The surface this nanobody covers on its target, a type III chaperone from Vibrio, is a set of strands bordered by loops. The strands offer hydrophobic side chains to lean on, while the loops carry acidic groups and exposed backbone. Every structure here is computed, and every effect on binding is a prediction model's judgment of the interface rather than a measurement.

Target sequence: MANGFITSLLTDFASRCQLEPLVFDEDDCCHLLVEQNTAITIRAQEDRVTLIGLISGNKPSADILHQHMKDALTQGSPAVCWEEETGYIGFIHLPQQLLTASFFDESFANFIEWLKSANTQEVTNKTTEVPETNTTHFSTLRV

Starting nanobody: EVQLVESGGGLVQAGGSLRLSCVASGISIDILIMAWYRQPPGNERDWVATIRPDETRYADSVKGRFTVSRDNAKNTLYLQMNSLEPEDTATYYCWDFFRDIWGQGTLVTVSS

Co-folded model of the target and the binder:
Amino acid sequence: MANGFITSLLTDFASRCQLEPLVFDEDDCCHLLVEQNTAITIRAQEDRVTLIGLISGNKPSADILHQHMKDALTQGSPAVCWEEETGYIGFIHLPQQLLTASFFDESFANFIEWLKSANTQEVTNKTTEVPETNTTHFSTLRV
Amino acid sequence: EVQLVESGGGLVQAGGSLRLSCVASGISIDILIMAWYRQPPGNERDWVATIRPDETRYADSVKGRFTVSRDNAKNTLYLQMNSLEPEDTATYYCWDFFRDIWGQGTLVTVSS
């Protein structure tokens, strides 16, 4: 299901992070634990890669959900959804047409920083640097 | 292939306890979103409890009585059910969020 380009993107990403090779499972997902506490799923689809992450806490207010939707619309920020059963989840689609190694690495790092902000504090700033910058926690990725 | 196999169901008197197990094969469950659902006889499946890497969640009807947990070394999801009531009678299923797959179910019957 994951095409050769997206499969190579994941393998090359793992190599750049000095990890064991990452592979998509039979449902086209790769599940990671970043910095020992941040679960990320990378999902391959025919024309995109989706990053999926978890936001802890109670049901968000309608205002919070609306602001996330507005930010996604106007700034390309990750979107969120809430379900009573599964809780609060954030995600972003990365179209294959835009996927270079540098775009993927930047998008992944930005998504992690966005998740951290969503979990503990408001998103306050810009693009997070490449994963090796100020992130001892990247060395703890697990499949 | 990925499989989820539930066990531990049986007949128990009201007020009693049971621990259900869901053994996973073909995947590691340690950082997945997994859940227990139950289907009372003649009814739809109802959500019971969910475990995530960062939190657990419970349906209101089971809060304080049921506890979901996992043992990564055994690749097993558990549901500890205490203070059981006849209304807890159901077939219990484990479920994996990302794969949207279910086990075969294990029957729990709570008699008064």

Residues are numbered sequentially along each chain, not by an antibody scheme. Substitutions are always in the nanobody, whose binding loops are CDR1, CDR2 and CDR3. Each candidate is built on and compared with the reference, the best design so far.

## Candidate 1: p.Arg57Thr

Q: Arg57 in CDR2 lies against target Trp82 and Gly87, and holds target Glu84 by a salt bridge and a backbone hydrogen bond. What does threonine do here?

A: Predicted binding is much weaker, and the model cannot place the nanobody reliably. Short, neutral threonine probably supplies neither the reach nor the charge of arginine.

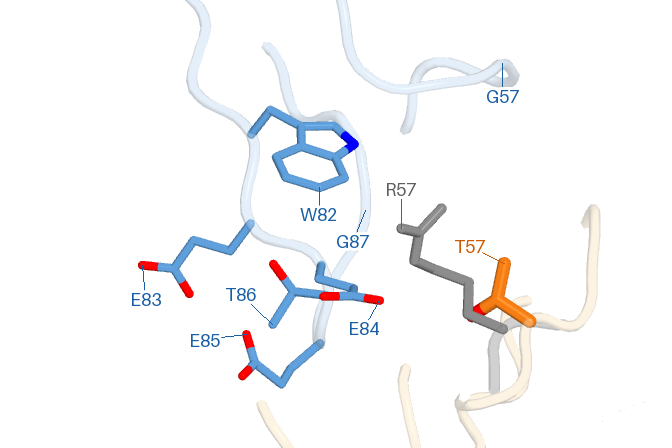
p.Arg57Thr near target Trp82, Glu84 and Gly87, with the old side chain gray, the new one orange and target residues blue. Only one of the repeated predictions is pictured each time, with dashes for its possible hydrogen bonds; the text goes by what most predictions agree on, which may be fewer bonds.

## Candidate 2: p.Asp54Gly/p.Arg57Tyr

Q: Asp54 in CDR2 touches target Leu54 and hydrogen-bonds to target Ser56. What if it becomes glycine while Arg57, the partner of target Glu84, becomes tyrosine?

A: The pair is expected to make a weaker binder. Gly54 has no stable contact. Tyr57 still meets target Trp82 and Gly87 and bonds to the backbone of target Gly57, but the salt bridge is gone. Either substitution could be responsible.

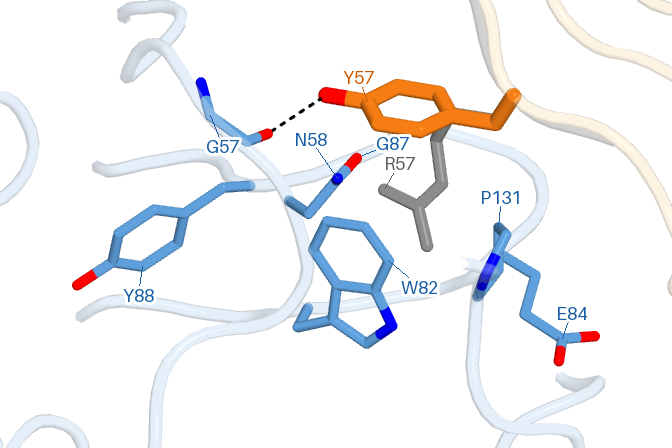
p.Arg57Tyr near target Gly57, Trp82 and Glu84, with the old binder overlaid on the new pose.

## Candidate 3: p.Leu32Ile/p.Arg52Ile

Q: Leu32 in CDR1 touches target His31. Arg52 in CDR2 rests on target Leu54 and hydrogen-bonds to the target backbone at Ile55, Thr86 and Tyr88. How does isoleucine fare at both positions?

A: By the model, this candidate is far less likely to bind. No dependable pose emerges. Isoleucine's side chain cannot make arginine's hydrogen bonds, a plausible cause, though the CDR1 change may contribute.

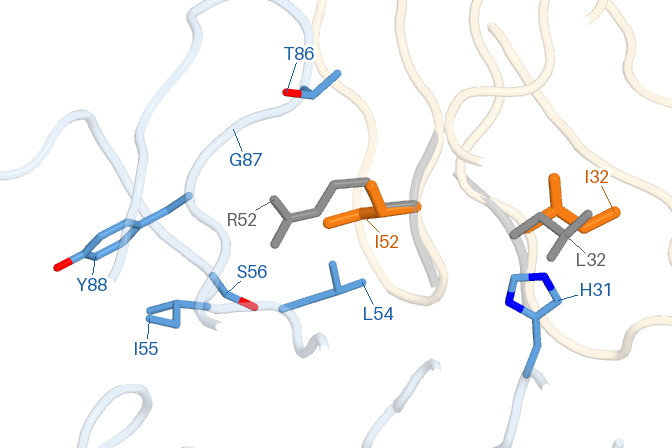
p.Leu32Ile/p.Arg52Ile overlaid on the earlier pose, near target His31, Ile55, Thr86 and Tyr88.

## Candidate 4: p.Ile31Gln/p.Phe98Trp

Q: Ile31 in CDR1 covers target His31, Leu32 and Leu33, while Phe98 in CDR3 meets target His31 and Thr41. What follows from glutamine and tryptophan, respectively?

A: Predicted binding is stronger, and this becomes the reference. Gln31 keeps only target His31, but Trp98 spreads across target Asp27, Cys29, His31, Thr41 and Ile52, with a backbone hydrogen bond to target Arg43. The broader ring may help, but neither substitution is tested alone. Binder Asp96 also ends up near target Asp27.

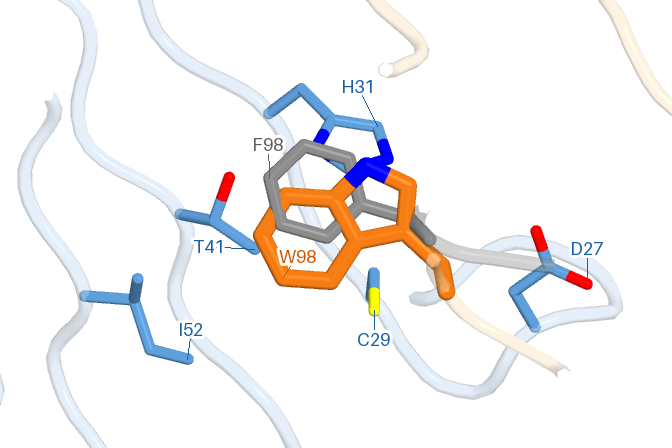
p.Phe98Trp among target Asp27, Cys29, His31, Thr41 and Ile52.

## Candidate 5: p.Asp96Arg

Q: Asp96 in CDR3 sits close to target Asp27, both negatively charged. What does arginine change?

A: The model expects a stronger binder, and the substitution is carried forward. Arg96 forms a salt bridge with target Asp27. Turning repulsion into attraction probably explains the gain, even as binder Trp98 gives up some contacts.

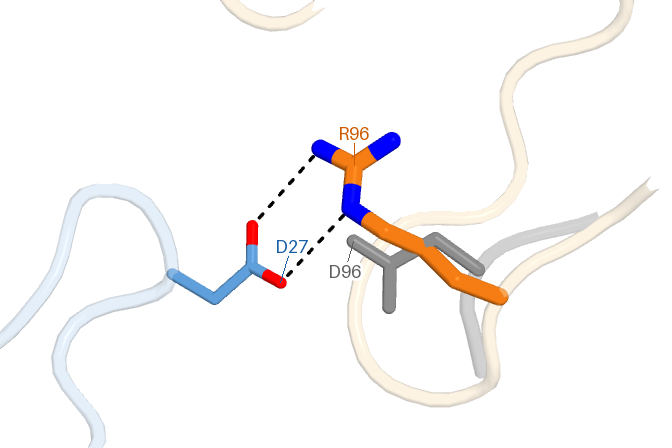
p.Asp96Arg beside target Asp27.

## Candidate 6: p.Pro53Met

Q: Pro53 in CDR2 nestles against target Ala39 and Leu54. How does a longer, flexible methionine compare?

A: Predicted binding is far weaker. Met53 keeps both contacts and adds target Leu33, but neighboring binder Asp54 loses its hold on target Leu54 and Ser56. Proline's rigid ring may shape the loop in a way that extra hydrophobic contact cannot replace.

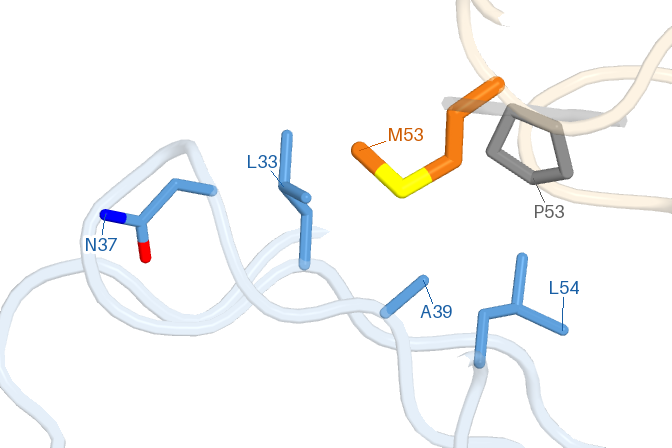
p.Pro53Met near target Leu33, Ala39 and Leu54.

## Candidate 7: p.Ile33Trp/p.Arg52Lys

Q: Ile33 in CDR1 only grazes target Leu54, Thr86 and Ile89, while binder Arg52 bonds to the target backbone. What happens with tryptophan and lysine in their places?

A: This candidate is much less likely to bind, by the model, which finds no convincing pose. Lysine keeps the charge but lacks arginine's fan of hydrogen-bond donors, and tryptophan may crowd the interface. The two effects cannot be separated.

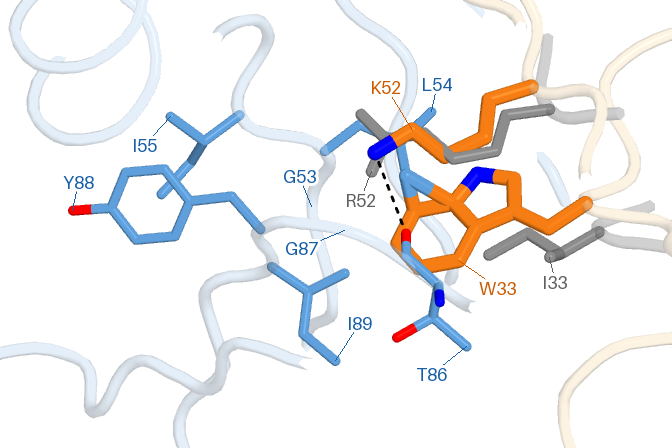
p.Ile33Trp/p.Arg52Lys near target Leu54, Ile55, Thr86, Tyr88 and Ile89.

## Candidate 8: p.Arg99Ala

Q: Arg99 in CDR3 makes salt bridges with target Asp27 and Asp28. What comes of trimming it to alanine?

A: Predicted binding is about the same, so the reference stays. Ala99 just brushes target Asp27, and binder Asp30 gains a salt bridge with target Arg142. The lost bridges may be worth little, as is common where water competes for charges.

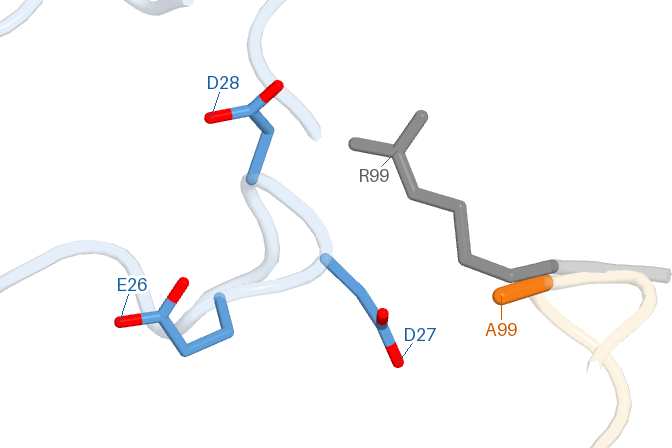
p.Arg99Ala beside target Glu26, Asp27 and Asp28.

## Candidate 9: p.Ile27Thr

Q: Ile27 in CDR1 leans on target Asp25 and Asp27. How does a smaller, polar threonine do against this acidic loop?

A: It is expected to give a weaker binder. Thr27 trades those contacts for a hydrogen bond to target Glu26, which apparently does not repay the lost packing.

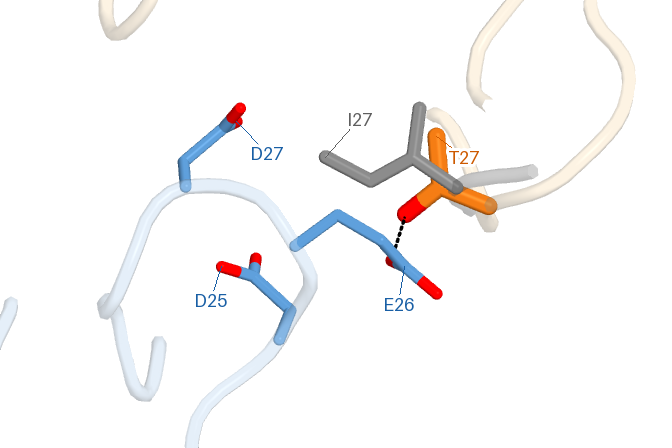
p.Ile27Thr beside target Asp25, Glu26 and Asp27.

## Candidate 10: p.Arg99Gln

Q: What if binder Arg99, paired with target Asp27 and Asp28, becomes glutamine, which is polar but neutral?

A: The prediction hardly moves, and arginine stays. Gln99 makes only glancing contact with target Asp27, again suggesting that this charge is dispensable.

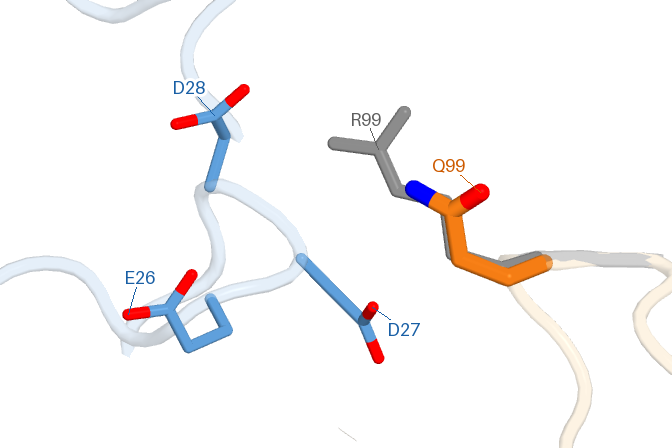
p.Arg99Gln near target Glu26, Asp27 and Asp28.

## Candidate 11: p.Gln31Leu

Q: Gln31 in CDR1 touches only target His31. What does leucine do in its place?

A: The nanobody is more likely to bind, by the model, and becomes the reference. Leu31 covers target His31, Leu32 and Leu33, as the original isoleucine does, so a hydrophobic side chain seems to suit this patch. Elsewhere, binder Asp30 pairs with target Arg142 and binder Trp98 regains target Thr41.

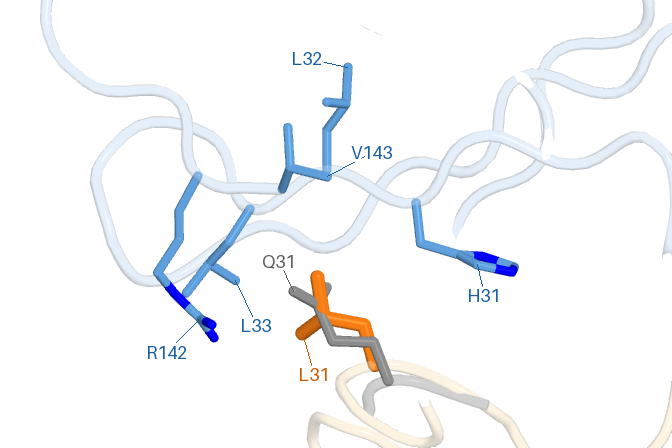
p.Gln31Leu near target His31, Leu32 and Leu33.

## Candidate 12: p.Asp30Asn

Q: Asp30 in CDR1 forms a salt bridge with target Arg142. What is the effect of asparagine, similar in shape but uncharged?

A: Predicted binding is essentially unchanged, and the reference stands. Asn30 loses the bridge and merely skims target His31 and Val143, so that charge pair probably adds little.

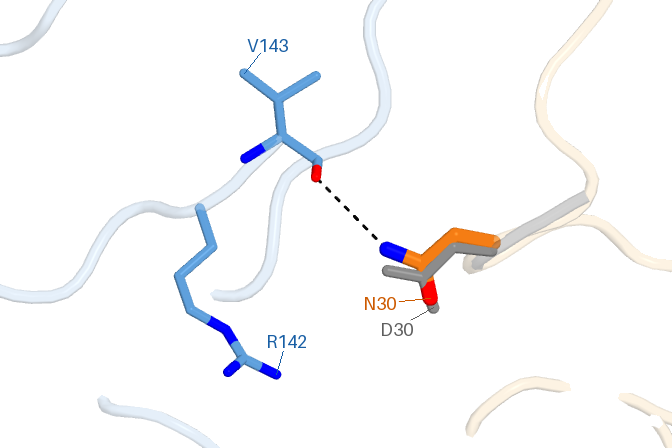
p.Asp30Asn beside target Arg142 and Val143.

## Candidate 13: p.Trp98Phe

Q: Trp98 in CDR3 now touches target Asp27, Cys29, Thr41, Arg43 and Ile52. What does a return to phenylalanine do?

A: The model expects a comparable binder, and tryptophan is retained. Phe98 keeps all those partners except target Asp27. The larger ring seems unnecessary in this setting, which cautions against crediting it alone for candidate 4.

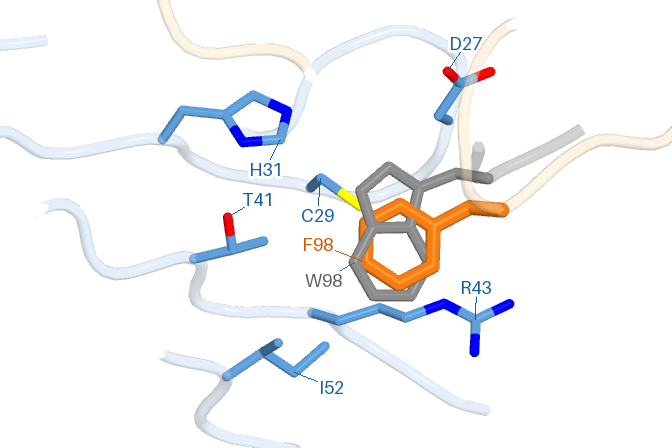
p.Trp98Phe among target Asp27, Cys29, Thr41, Arg43 and Ile52.

## Candidate 14: p.Arg99Asn

Q: In this reference, binder Arg99 touches target Asp27, pairs with target Asp28 and lies near the positive target Arg43. How does asparagine compare?

A: It is about as likely to bind, by the model, and is not adopted. Asn99 scarcely reaches target Asp27. As with alanine and glutamine, the result implies little net contribution from arginine here.

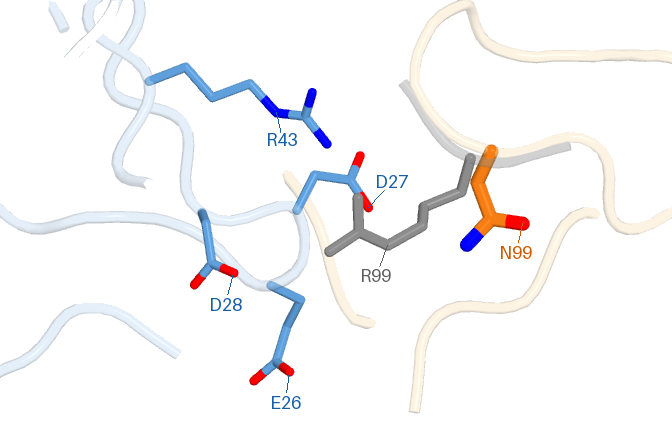
p.Arg99Asn near target Asp27, Asp28 and Arg43.

## Candidate 15: p.Asp30Tyr

Q: What if binder Asp30, the salt-bridge partner of target Arg142, becomes an aromatic tyrosine?

A: Predicted binding holds roughly level, leaving the reference in place. Tyr30 lies against target Arg142 without the charge pairing. This position appears to tolerate quite different side chains.

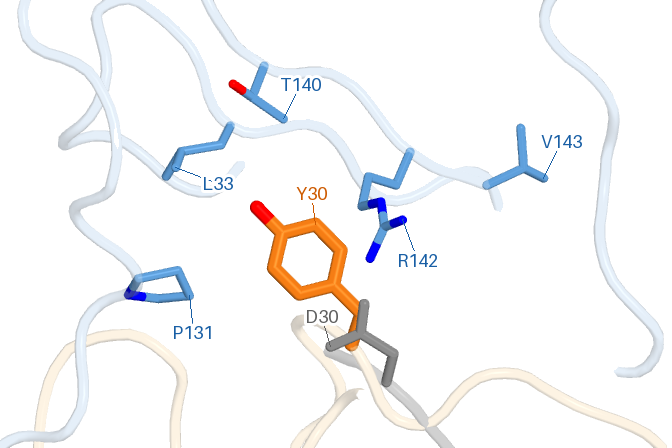
p.Asp30Tyr near target Leu33, Arg142 and Val143.

## Candidate 16: p.Leu32Phe

Q: Leu32 in CDR1 rests against target His31. What happens with the larger phenylalanine?

A: A weaker binder is predicted. Phe32 moves onto target Ile52, Leu54 and Ile89, and the nanobody shifts, parting binder Leu31 from target Leu32 and binder Ile27 from target Asp27. Accommodating the ring probably disturbs the surrounding fit.

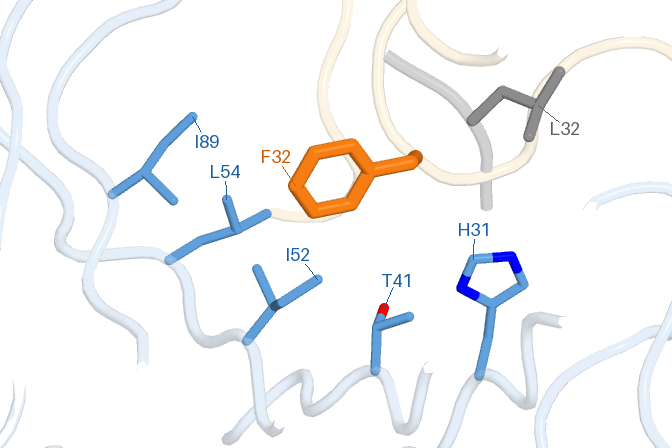
p.Leu32Phe near target His31, Ile52, Leu54 and Ile89, with the old binder overlaid on the new pose.

## Candidate 17: p.Trp98His

Q: Binder Trp98 spans target Asp27, Cys29, Thr41, Arg43 and Ile52. How does histidine's smaller, more polar ring fare?

A: Predicted binding is much the same, and the reference is kept. His98 retains only target Cys29, while binder Arg99 gains a hydrogen bond to the backbone of target Asp27. The contacts do not explain why so much lost packing costs so little.

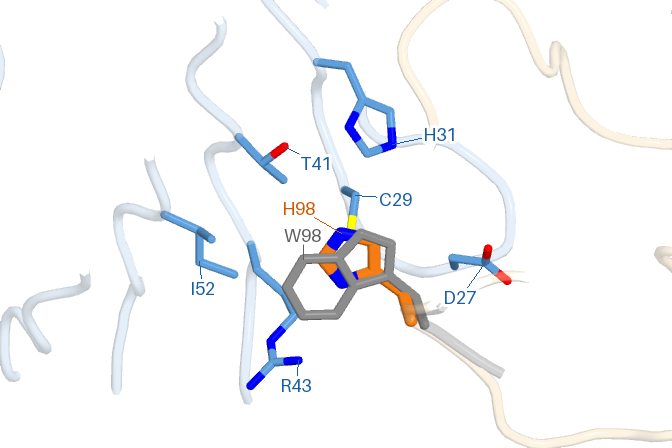
p.Trp98His among target Asp27, Cys29, Thr41, Arg43 and Ile52.

## The overall best

Candidate 11 is the best design, with predicted binding far stronger than at the start and a confidently modelled interface. Its net substitutions are p.Ile31Leu/p.Asp96Arg/p.Phe98Trp.

Final nanobody: EVQLVESGGGLVQAGGSLRLSCVASGISIDLLIMAWYRQPPGNERDWVATIRPDETRYADSVKGRFTVSRDNAKNTLYLQMNSLEPEDTATYYCWRFWRDIWGQGTLVTVSS

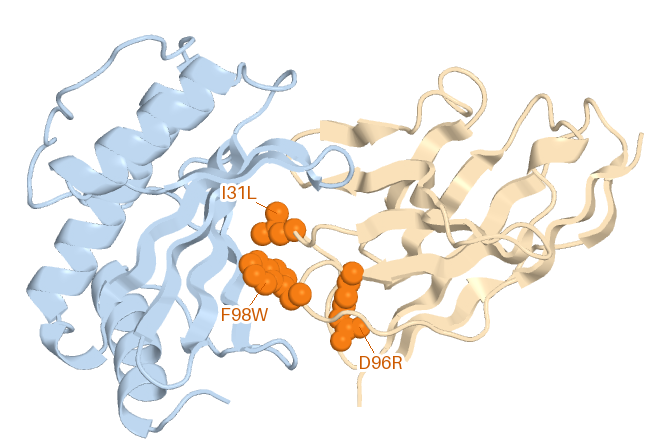
The final complex, with the target pale blue, the binder pale orange and side chains that differ from the start as orange spheres.

## What this target wants

The predictions favor keeping CDR2 intact: Arg57 reaching target Trp82 and Glu84, a rigid Pro53 against target Ala39 and Leu54, and probably Arg52 bonding to the target backbone, although it is only ever changed alongside another residue. In CDR1 they favor aliphatic side chains, namely Ile27, Leu31 and Leu32. In CDR3 they favor a positive charge at position 96, facing target Asp27.

Binder positions 30 and 99 are permissive despite their salt bridges, and position 98 accepts each aromatic ring tried. The things to avoid in the binder are a negative charge at 96, polar replacements at 27 or 31, loss of arginine at 57, and larger side chains at 32 or 53, which gain modelled contacts while dislodging their neighbors.